Reading a Nanobody Interface on SlyB, Mutation by Mutation

The target is SlyB from a member of the Sphingobacteriaceae, and the sequence used here may be one domain of it. SlyB proteins are known as small lipoproteins of the bacterial outer membrane. The binder is a nanobody, a single antibody domain of 120 residues, numbered here straight along the chain. Everything said below about structure or binding comes out of a computer model; nothing has been measured in a lab.

Target sequence: MLKNKIKAALCAFTVTTLAFAGCASGQNYDTPADTVKLNKEYSELTSDIKDLNAKLVTAQNKTSGYQSKESSSARDAMSAAQESKETASTATNGNVSDSKKAMRQAKKANNKANEAEDAADDQKENSKDITDLNKKIEKKKERLSNLDKQKAAIMAQVASPTDN
Starting binder: QVQLQESGGGLVQPGGSLRLSCAASGSNLDLLPLGWYRQDPGKGRELVALINHLGITNYAGSVKGRFTISRDNAKNTVYLEMSSLKPEDTAVYYCNAFDFDDPPAFQLFWGQGTQVTVSS

In silico complex, binder last:
Amino acid sequence: MLKNKIKAALCAFTVTTLAFAGCASGQNYDTPADTVKLNKEYSELTSDIKDLNAKLVTAQNKTSGYQSKESSSARDAMSAAQESKETASTATNGNVSDSKKAMRQAKKANNKANEAEDAADDQKENSKDITDLNKKIEKKKERLSNLDKQKAAIMAQVASPTDN
Amino acid sequence: QVQLQESGGGLVQPGGSLRLSCAASGSNLDLLPLGWYRQDPGKGRELVALINHLGITNYAGSVKGRFTISRDNAKNTVYLEMSSLKPEDTAVYYCNAFDFDDPPAFQLFWGQGTQVTVSS
């Protein structure tokens, strides 16, 4: 039975085939001498993904609250708009008191419409944050996958019986 | 004292399936195998599949869609599920753990290999 090697001899790569289709993705690490930099980037990506996932979970946990506030503020705006319409109709046939009530209701309806717009904007912003965080995470996972391939290429060449 | 033990190889007909296993002894989870390679006589080892600590996988183009790598950290084991096997998949398959954390003292662990033969 052949013994497995516990430690591999580290040989400098003498192969000149460092040119490959890596033109779209960050720095390439091609040799055992590059492993310190590779490991540093790998660790940073791992930490970054962990931090981004924490932010993603936070934004996702806020979604139901933003959706609920958007719905309730829209209902409040619709109700205030209907009340303003009704008091305006009464004011065309009424006295000074009815005219003042109609003015107060018109101001309330405007305030509720602005609150509903703000709630809708808050929901859109949270949705965009989730989308942006997912995109950042995916890009970093793609880079990690590329670094995994580079690790494998370094290992395959170290383990290969080559003359160079 | 870390050793890797491959199992699950054998003779199978084209279109058949095999499941390779690689168990680590020596109880160091940092040395858990990260990948499967295969080798024809007189050639270098070819990457087949990788899996990282986040479960992200990579496959050689020739096996994508047919092979699946997985890991069970509780059992210190990595698996290669091979389906739709072809004669060109005939090779010795090696699992591998590579300690990349200390560059001056790389530790490279290979198993003894398991033969997979796809033939009528």

The site lies on two helical stretches of the target, one running roughly from P32 to I49 and the other from K141 to A159. It mixes greasy residues (L38, L144, A152, M155) with polar and charged ones (N39, Y42, D148, K149, K151). In the starting model, the binder's second loop (CDR2) covers Y42, T46, L144 and D148, while its long third loop (CDR3) lies over P32, T35, N39 and M155. Each round mutates the running best, and a variant takes over that role only if it is predicted to bind more tightly.

1. Round 1 combines N to Y at position 52, F to S at position 98 and L to F at position 108. Carrying these three mutations, the binder is predicted to attach to the target far less firmly, so the starting design remains the running best. Before the change, N52 in CDR2 hydrogen bonds with the target's Y42 and D148, while F98 and L108 in CDR3 both rest on M155. Afterward the model offers no placement worth trusting, so the new contacts can't be read. One likely factor is that serine at 98 gives up the greasy surface that suited M155, but the three changes can't be separated.

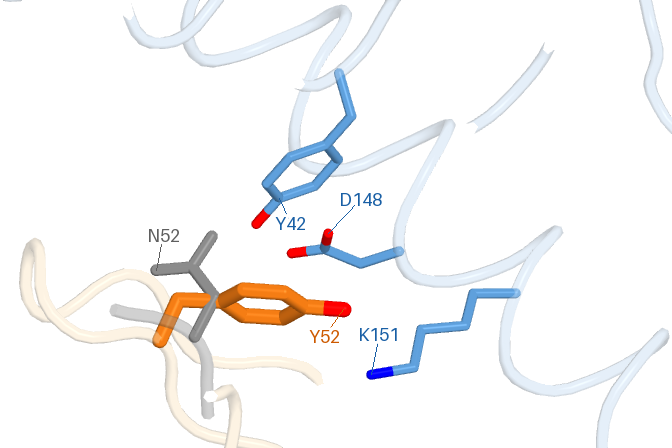
Close-up of N to Y at position 52, with the old side chain in gray, the new one in orange and the target's Y42, D148 and K151 in blue. Here and below, any dashes link polar atoms that lie close in one sampled model; only those that persist from model to model count as bonds in the text.

2. Round 2 combines N to S at position 52, P to V at position 104 and F to W at position 106. The sequence containing them is predicted to bind the target much more loosely, and the running best stays put. N52 starts with its hydrogen bonds to Y42 and D148, F106 sits against P32 and T35, and P104 has no steady contact with the target. The variant's pose is too uncertain to show what replaces them. Serine is polar but shorter than asparagine, so it may not serve both of N52's partners.

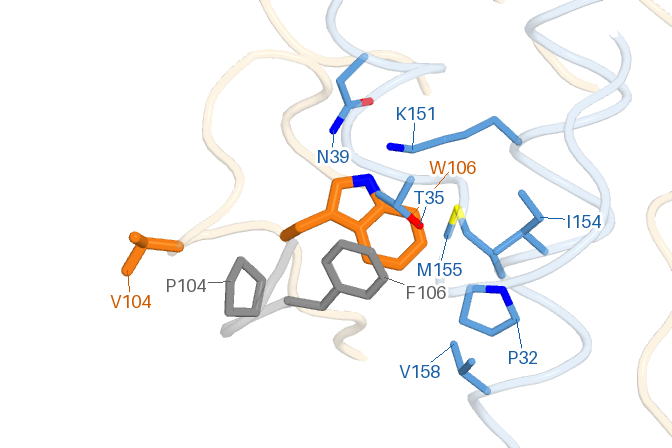
Close-up of F to W at position 106 and P to V at position 104, near the target's P32, T35, N39, K151, I154, M155 and V158.

3. Round 3 combines N to H at position 52, N to H at position 58 and F to W at position 106. The variant's grip on the target is predicted to be far looser than before, so nothing is carried forward. Both asparagines are in CDR2: N52 bonds with Y42 and D148, and N58 bonds with S145 while lying along K149. F106 again begins against P32 and T35. The model can't settle on a complex here, which leaves the cause open. Tryptophan's extra bulk at 106 is one candidate.

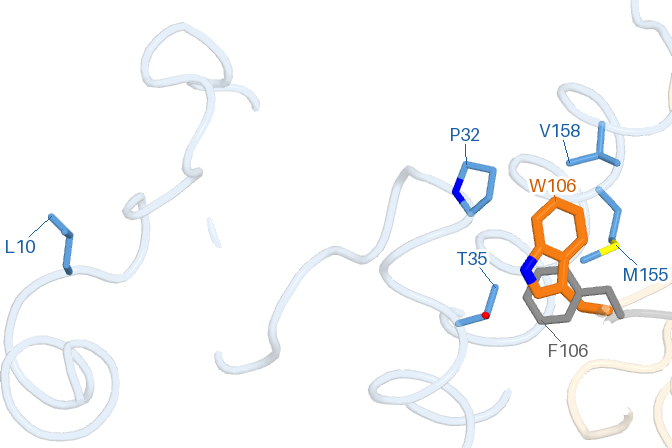
Close-up of F to W at position 106, with the target's L10, P32, T35, M155 and V158.

4. Round 4 combines H to F at position 53, N to T at position 58 and F to S at position 98. The interaction made by this variant is predicted to lose a great deal of strength against the running best, which is kept. H53 in CDR2 touches Y42 and T46 and hydrogen bonds with T46, N58 bonds with S145, and F98 covers M155. No reliable arrangement emerges for the replacements. Phenylalanine can't form the side-chain hydrogen bond that histidine had, which may contribute, though the other two mutations are just as suspect.

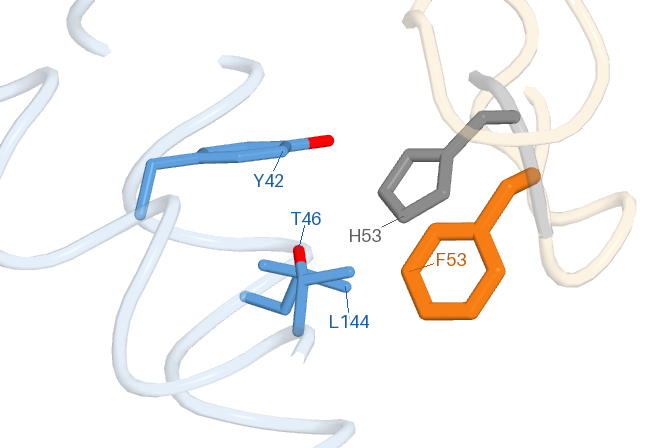
Close-up of H to F at position 53, with the target's Y42, T46 and L144.

5. Round 5 combines F to Y at position 98, F to L at position 106 and L to S at position 108, all in CDR3. This variant, modelled in complex with the target, is seemingly a stronger binder, and all three mutations carry forward. Y98 keeps M155 and adds K151. L106 leaves P32 and T35 for M155 and V158, while S108 has only slight contact with M155 and A159. The whole pose shifts: F100 gains I154, but H53 loses Y42 and its bond to T46. A smaller greasy side chain at 106 may suit the greasy M155 and V158, although credit can't be divided among the three.

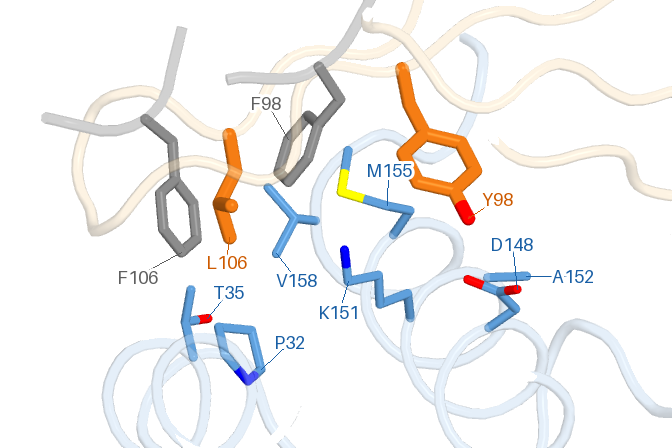
Close-up of F to L at position 106 and F to Y at position 98, with the target's P32, T35, D148, K151, A152, M155 and V158.

6. Round 6 combines L to F at position 50 and Y to N at position 98. Carrying both, the binder is predicted to attach to the target less firmly, and the running best is unchanged. L50, at the start of CDR2, touches D148 and A152; F50 keeps only D148. Y98 spans K151 and M155; N98 keeps only K151. The pose moves too, with H53 regaining Y42 and T46 while N58 loses its contacts with S145. Asparagine is small and polar, a plausible reason for the lost contact with greasy M155.

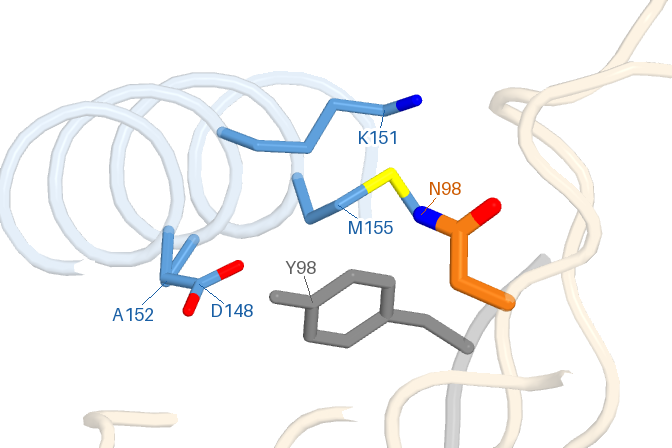
Close-up of Y to N at position 98, with the target's D148, K151, A152 and M155.

7. Round 7 combines N to S at position 28, D to P at position 102 and S to G at position 108. The sequence containing them is predicted to bind the target more tightly, and all three join the running best. The local contacts don't explain this. Position 28 in CDR1 has no steady contact before or after, D102 gives up a hydrogen bond to N39 and its contact with V36, and G108 only grazes M155. The pose shifts, however, and brings P33 onto Y42, Y37 onto A152 and R45 onto A159, while N58 loses its bond to the backbone of S145. Which mutation drives the shift is unknown.

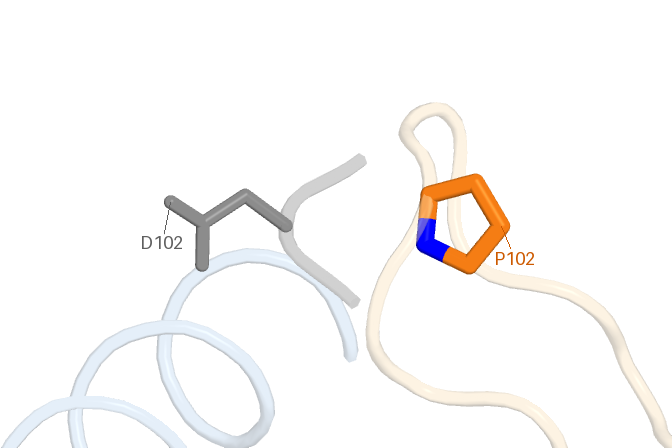
Close-up of D to P at position 102, with the old binder laid onto the new pose and no target residue close enough to be drawn.

8. Round 8 combines N to T at position 58, F to I at position 100 and Q to D at position 107. The variant's grip on the target is predicted to be looser than before, so the running best holds. In this pose N58 bonds with S145 and lies on K149; T58 keeps only K149. F100 in CDR3 covers N39, Y42 and S43, whereas I100 reaches only Y42. D107, like Q107, makes only marginal contact. Isoleucine lacks the broad aromatic ring of phenylalanine, which may be why it covers less.

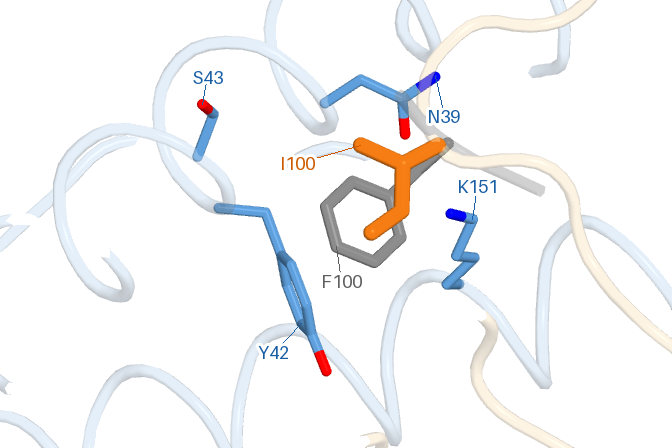
Close-up of F to I at position 100, with the target's N39, Y42, S43 and K151.

9. Round 9 combines N to W at position 96, Y to Q at position 98 and F to I at position 100. The interaction made by this variant is predicted to lose much of its strength against the running best, which stays. W96 does gain a firmer contact with M155. Against that, Q98 holds only K151, where Y98 also touched N39 and M155 and bonded with N39, and I100 is left with no steady contact at all. Two aromatic rings are lost from the center of CDR3, and the added tryptophan apparently doesn't make up for them.

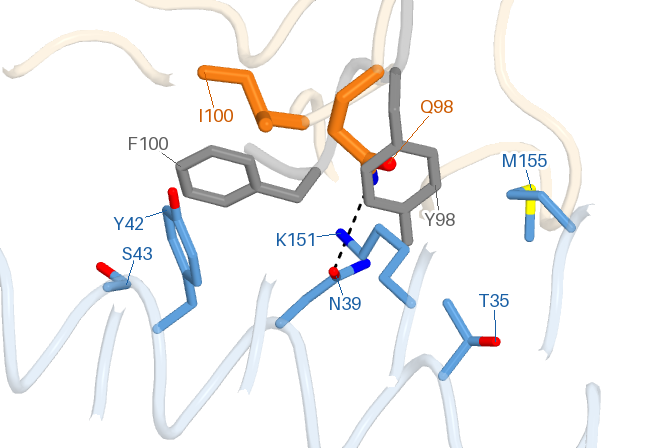
Close-up of Y to Q at position 98 and F to I at position 100, with the target's T35, N39, Y42, S43, K151 and M155.

10. Round 10 combines L to I at position 50 and N to G at position 52. This variant, modelled in complex with the target, is seemingly a much weaker binder, and neither mutation is kept. I50 holds on to D148 and A152 and even adds K149. G52 is left with only faint contact with Y42 and D148, both former hydrogen-bond partners of N52. Glycine has no side chain to offer them, which is the likelier weakness, though the pose also shifts and L50 was changed at the same time.

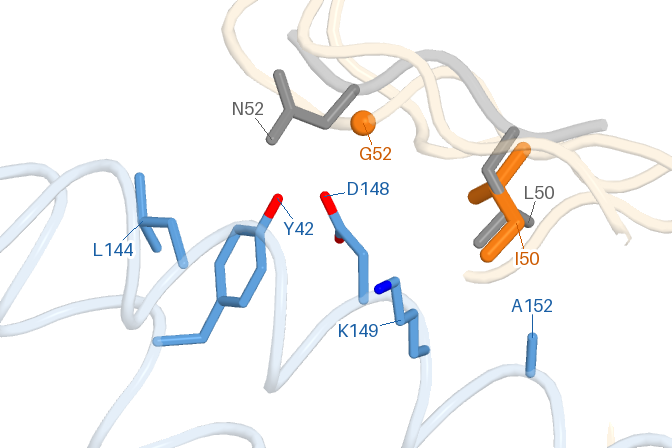
Close-up of L to I at position 50 and N to G at position 52, with the target's Y42, L144, D148, K149 and A152.

11. Round 11 combines L to M at position 34 and H to F at position 53. Carrying the pair, the binder is predicted to attach to the target less firmly, and the running best remains. Position 34 in CDR1 has no steady target contact either way. F53 still touches T46 and gains L144, but it loses Y42 and the hydrogen bond to T46. Nearby, L54 trades L144 for K141. Swapping a polar ring for a purely greasy one may cost more here than the new contact returns.

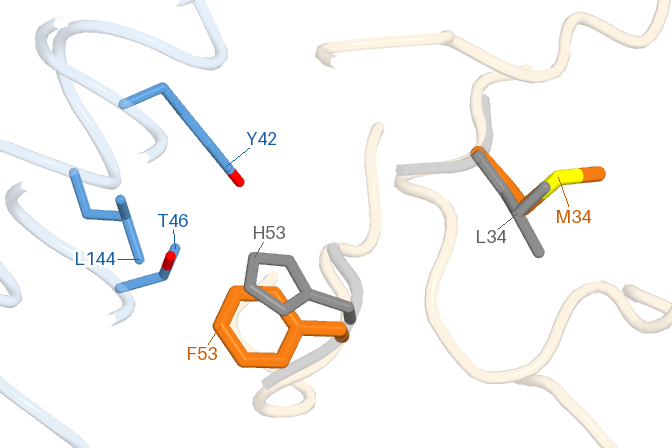
Close-up of H to F at position 53 and L to M at position 34, with the target's Y42, T46 and L144.

12. Round 12 combines P to T at position 33 and Y to F at position 98. The sequence containing both is predicted to bind the target more tightly, and both mutations carry forward. T33 in CDR1 swaps a contact with Y42 for a hydrogen bond to D148. F98 loses the bond to N39 but now lies against K151, A152 and M155. Y37 gains a bond to the backbone of A152, while H53 loses T46. Without its hydroxyl, the ring at 98 may sit more comfortably beside greasy A152 and M155, but the two mutations can't be told apart.

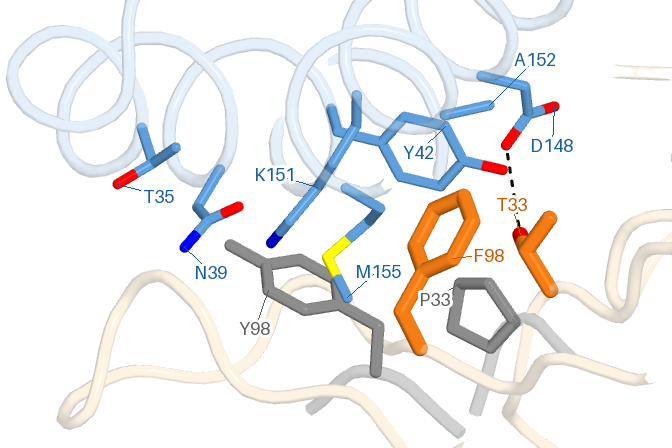
Close-up of Y to F at position 98 and P to T at position 33, with the target's T35, N39, Y42, D148, K151, A152 and M155.

13. Round 13 combines D to S at position 30, I to L at position 56 and A to P at position 105. The variant's grip on the target is predicted to be about the same as before, so the running best is not replaced. Position 30 has no steady contact before or after. L56 rests on K141 just as I56 did, as might be expected of two greasy side chains of equal size. P105 loses the backbone hydrogen bond that A105 made to K151, with no clear penalty.

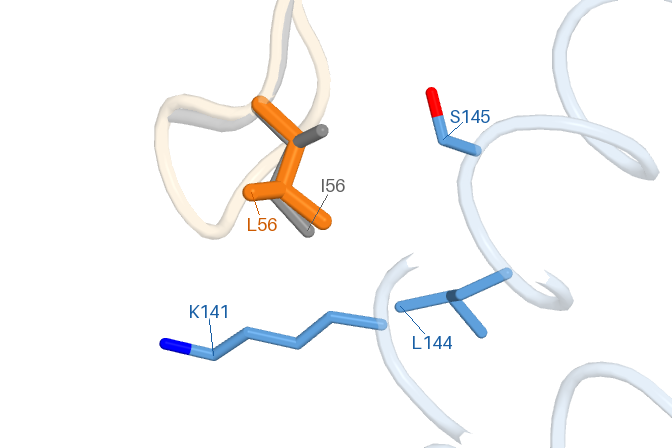
Close-up of I to L at position 56, with the target's K141, L144 and S145.

14. Round 14 combines I to L at position 56, F to Y at position 98 and G to T at position 108. The interaction made by this variant is predicted to lose much of its strength against the running best, which stays. L56 again keeps K141. Y98 retains K151 and M155 but drops A152, while T108 makes fuller contact with M155 than G108 did. Elsewhere, L50 loses K149 and F100 loses D148. The polar hydroxyl returned to position 98 may fit poorly beside A152, but threonine at 108 is an equally open suspect.

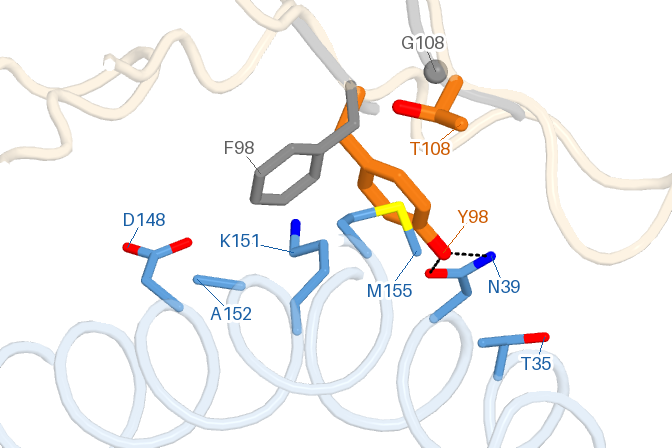
Close-up of F to Y at position 98 and G to T at position 108, with the target's T35, N39, D148, K151, A152 and M155.

15. Round 15 combines T to S at position 57 and F to S at position 100. This variant, modelled in complex with the target, is seemingly a much weaker binder, and the running best is kept. T57 had only a light contact with S145, which S57 loses. F100 had far more to lose: it covers L38, N39, Y42, D148 and K151, and S100 merely grazes three of them. Serine is probably too small to fill the space left by the aromatic ring.

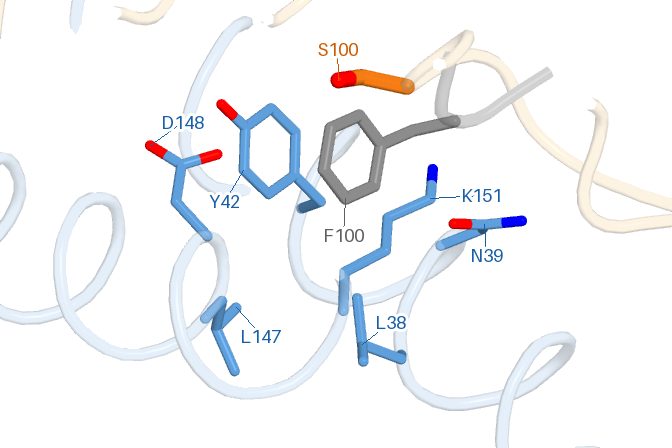
Close-up of F to S at position 100, with the target's L38, N39, Y42, L147, D148 and K151.

16. Round 16 combines A to P at position 105 and Q to L at position 107. Carrying them, the binder is predicted to attach to the target with about equal firmness, and the running best stays as it is. P105 now touches T35 and V36, and its backbone hydrogen bonds to both N39 and K151. L107 loses the slight contact Q107 had with M155. The contacts gained at 105 bring no clear predicted benefit, and the model doesn't show why.

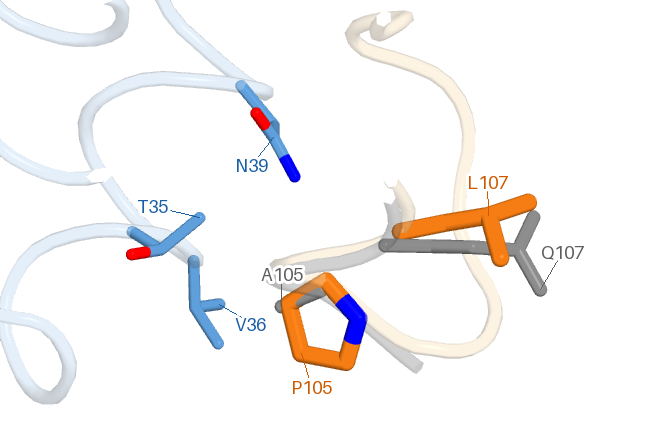
Close-up of A to P at position 105 and Q to L at position 107, with the target's T35, V36 and N39.

17. Round 17 combines D to T at position 99 and G to S at position 108. The sequence containing them is predicted to bind the target with roughly unchanged tightness, and the running best is not replaced. T99 still hydrogen bonds to K151, as expected of a bond made by the backbone rather than the side chain. S108 rests more fully on M155 than G108 did, while L54 loses L144 and the backbone of D101 loses its bond to N39.

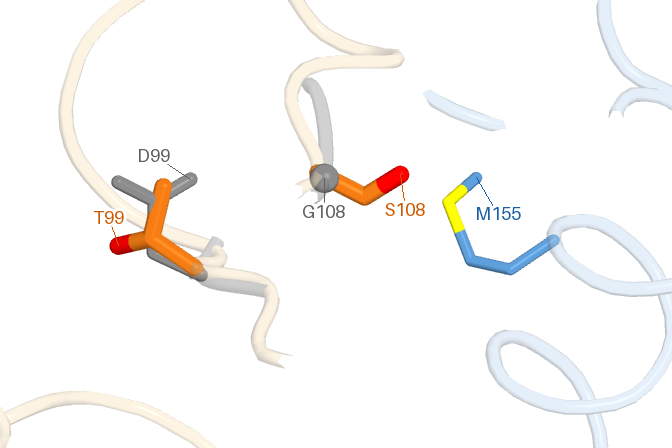
Close-up of D to T at position 99 and G to S at position 108, with the target's M155.

The best design overall is the one from round 12. It differs from the start by N to S at position 28, P to T at 33, D to P at 102, F to L at 106 and L to G at 108; position 98 is phenylalanine again, after a spell as tyrosine. It is predicted to bind far more tightly than the starting design, though the model is only moderately confident in its interface.

Final binder: QVQLQESGGGLVQPGGSLRLSCAASGSSLDLLTLGWYRQDPGKGRELVALINHLGITNYAGSVKGRFTISRDNAKNTVYLEMSSLKPEDTAVYYCNAFDFDPPPALQGFWGQGTQVTVSS

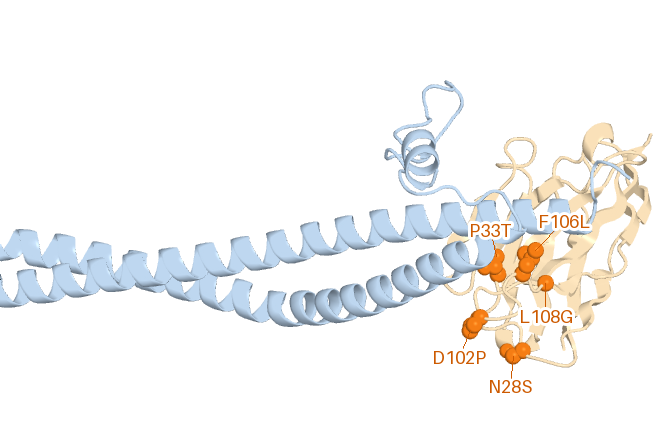
The whole final complex, with the target in pale blue, the binder in pale orange and the side chains that differ from the start as orange spheres.

What this target wants from a binder, as far as the predictions go, is an aromatic center in CDR3 with a polar CDR2 beside it. Position 100 favors phenylalanine, which spans both helical stretches from L38, N39 and Y42 to D148 and K151; every variant with isoleucine or serine there is predicted to be weaker. Position 98 also favors an aromatic ring, over K151, A152 and M155. Serine, asparagine and glutamine all appear in weaker variants, and phenylalanine looks preferable to tyrosine, though never in isolation.

In CDR2, the predictions favor asparagine at 52, facing Y42 and D148: tyrosine, serine, histidine and glycine all appear in much weaker variants. Asparagine at 58, near S145 and K149, and histidine at 53, near Y42, also look worth keeping, with less certainty because their replacements always came with other mutations. Leucine at 50 suits D148, K149 and A152 better than the phenylalanine or isoleucine variants did, with the same caveat. At 56, leucine seems able to stand in for isoleucine against K141.

At 106, leucine appears in the improved designs and tryptophan only in much weaker ones, so bulk there is best avoided. Position 108 seems content with glycine or serine, while phenylalanine and threonine appear only in variants that fared badly. Threonine at 33, bonding with D148, is promising but unproven on its own. Positions 99 and 105 look tolerant of the changes tried, and are reasonable places to vary the sequence while leaving the aromatic center alone.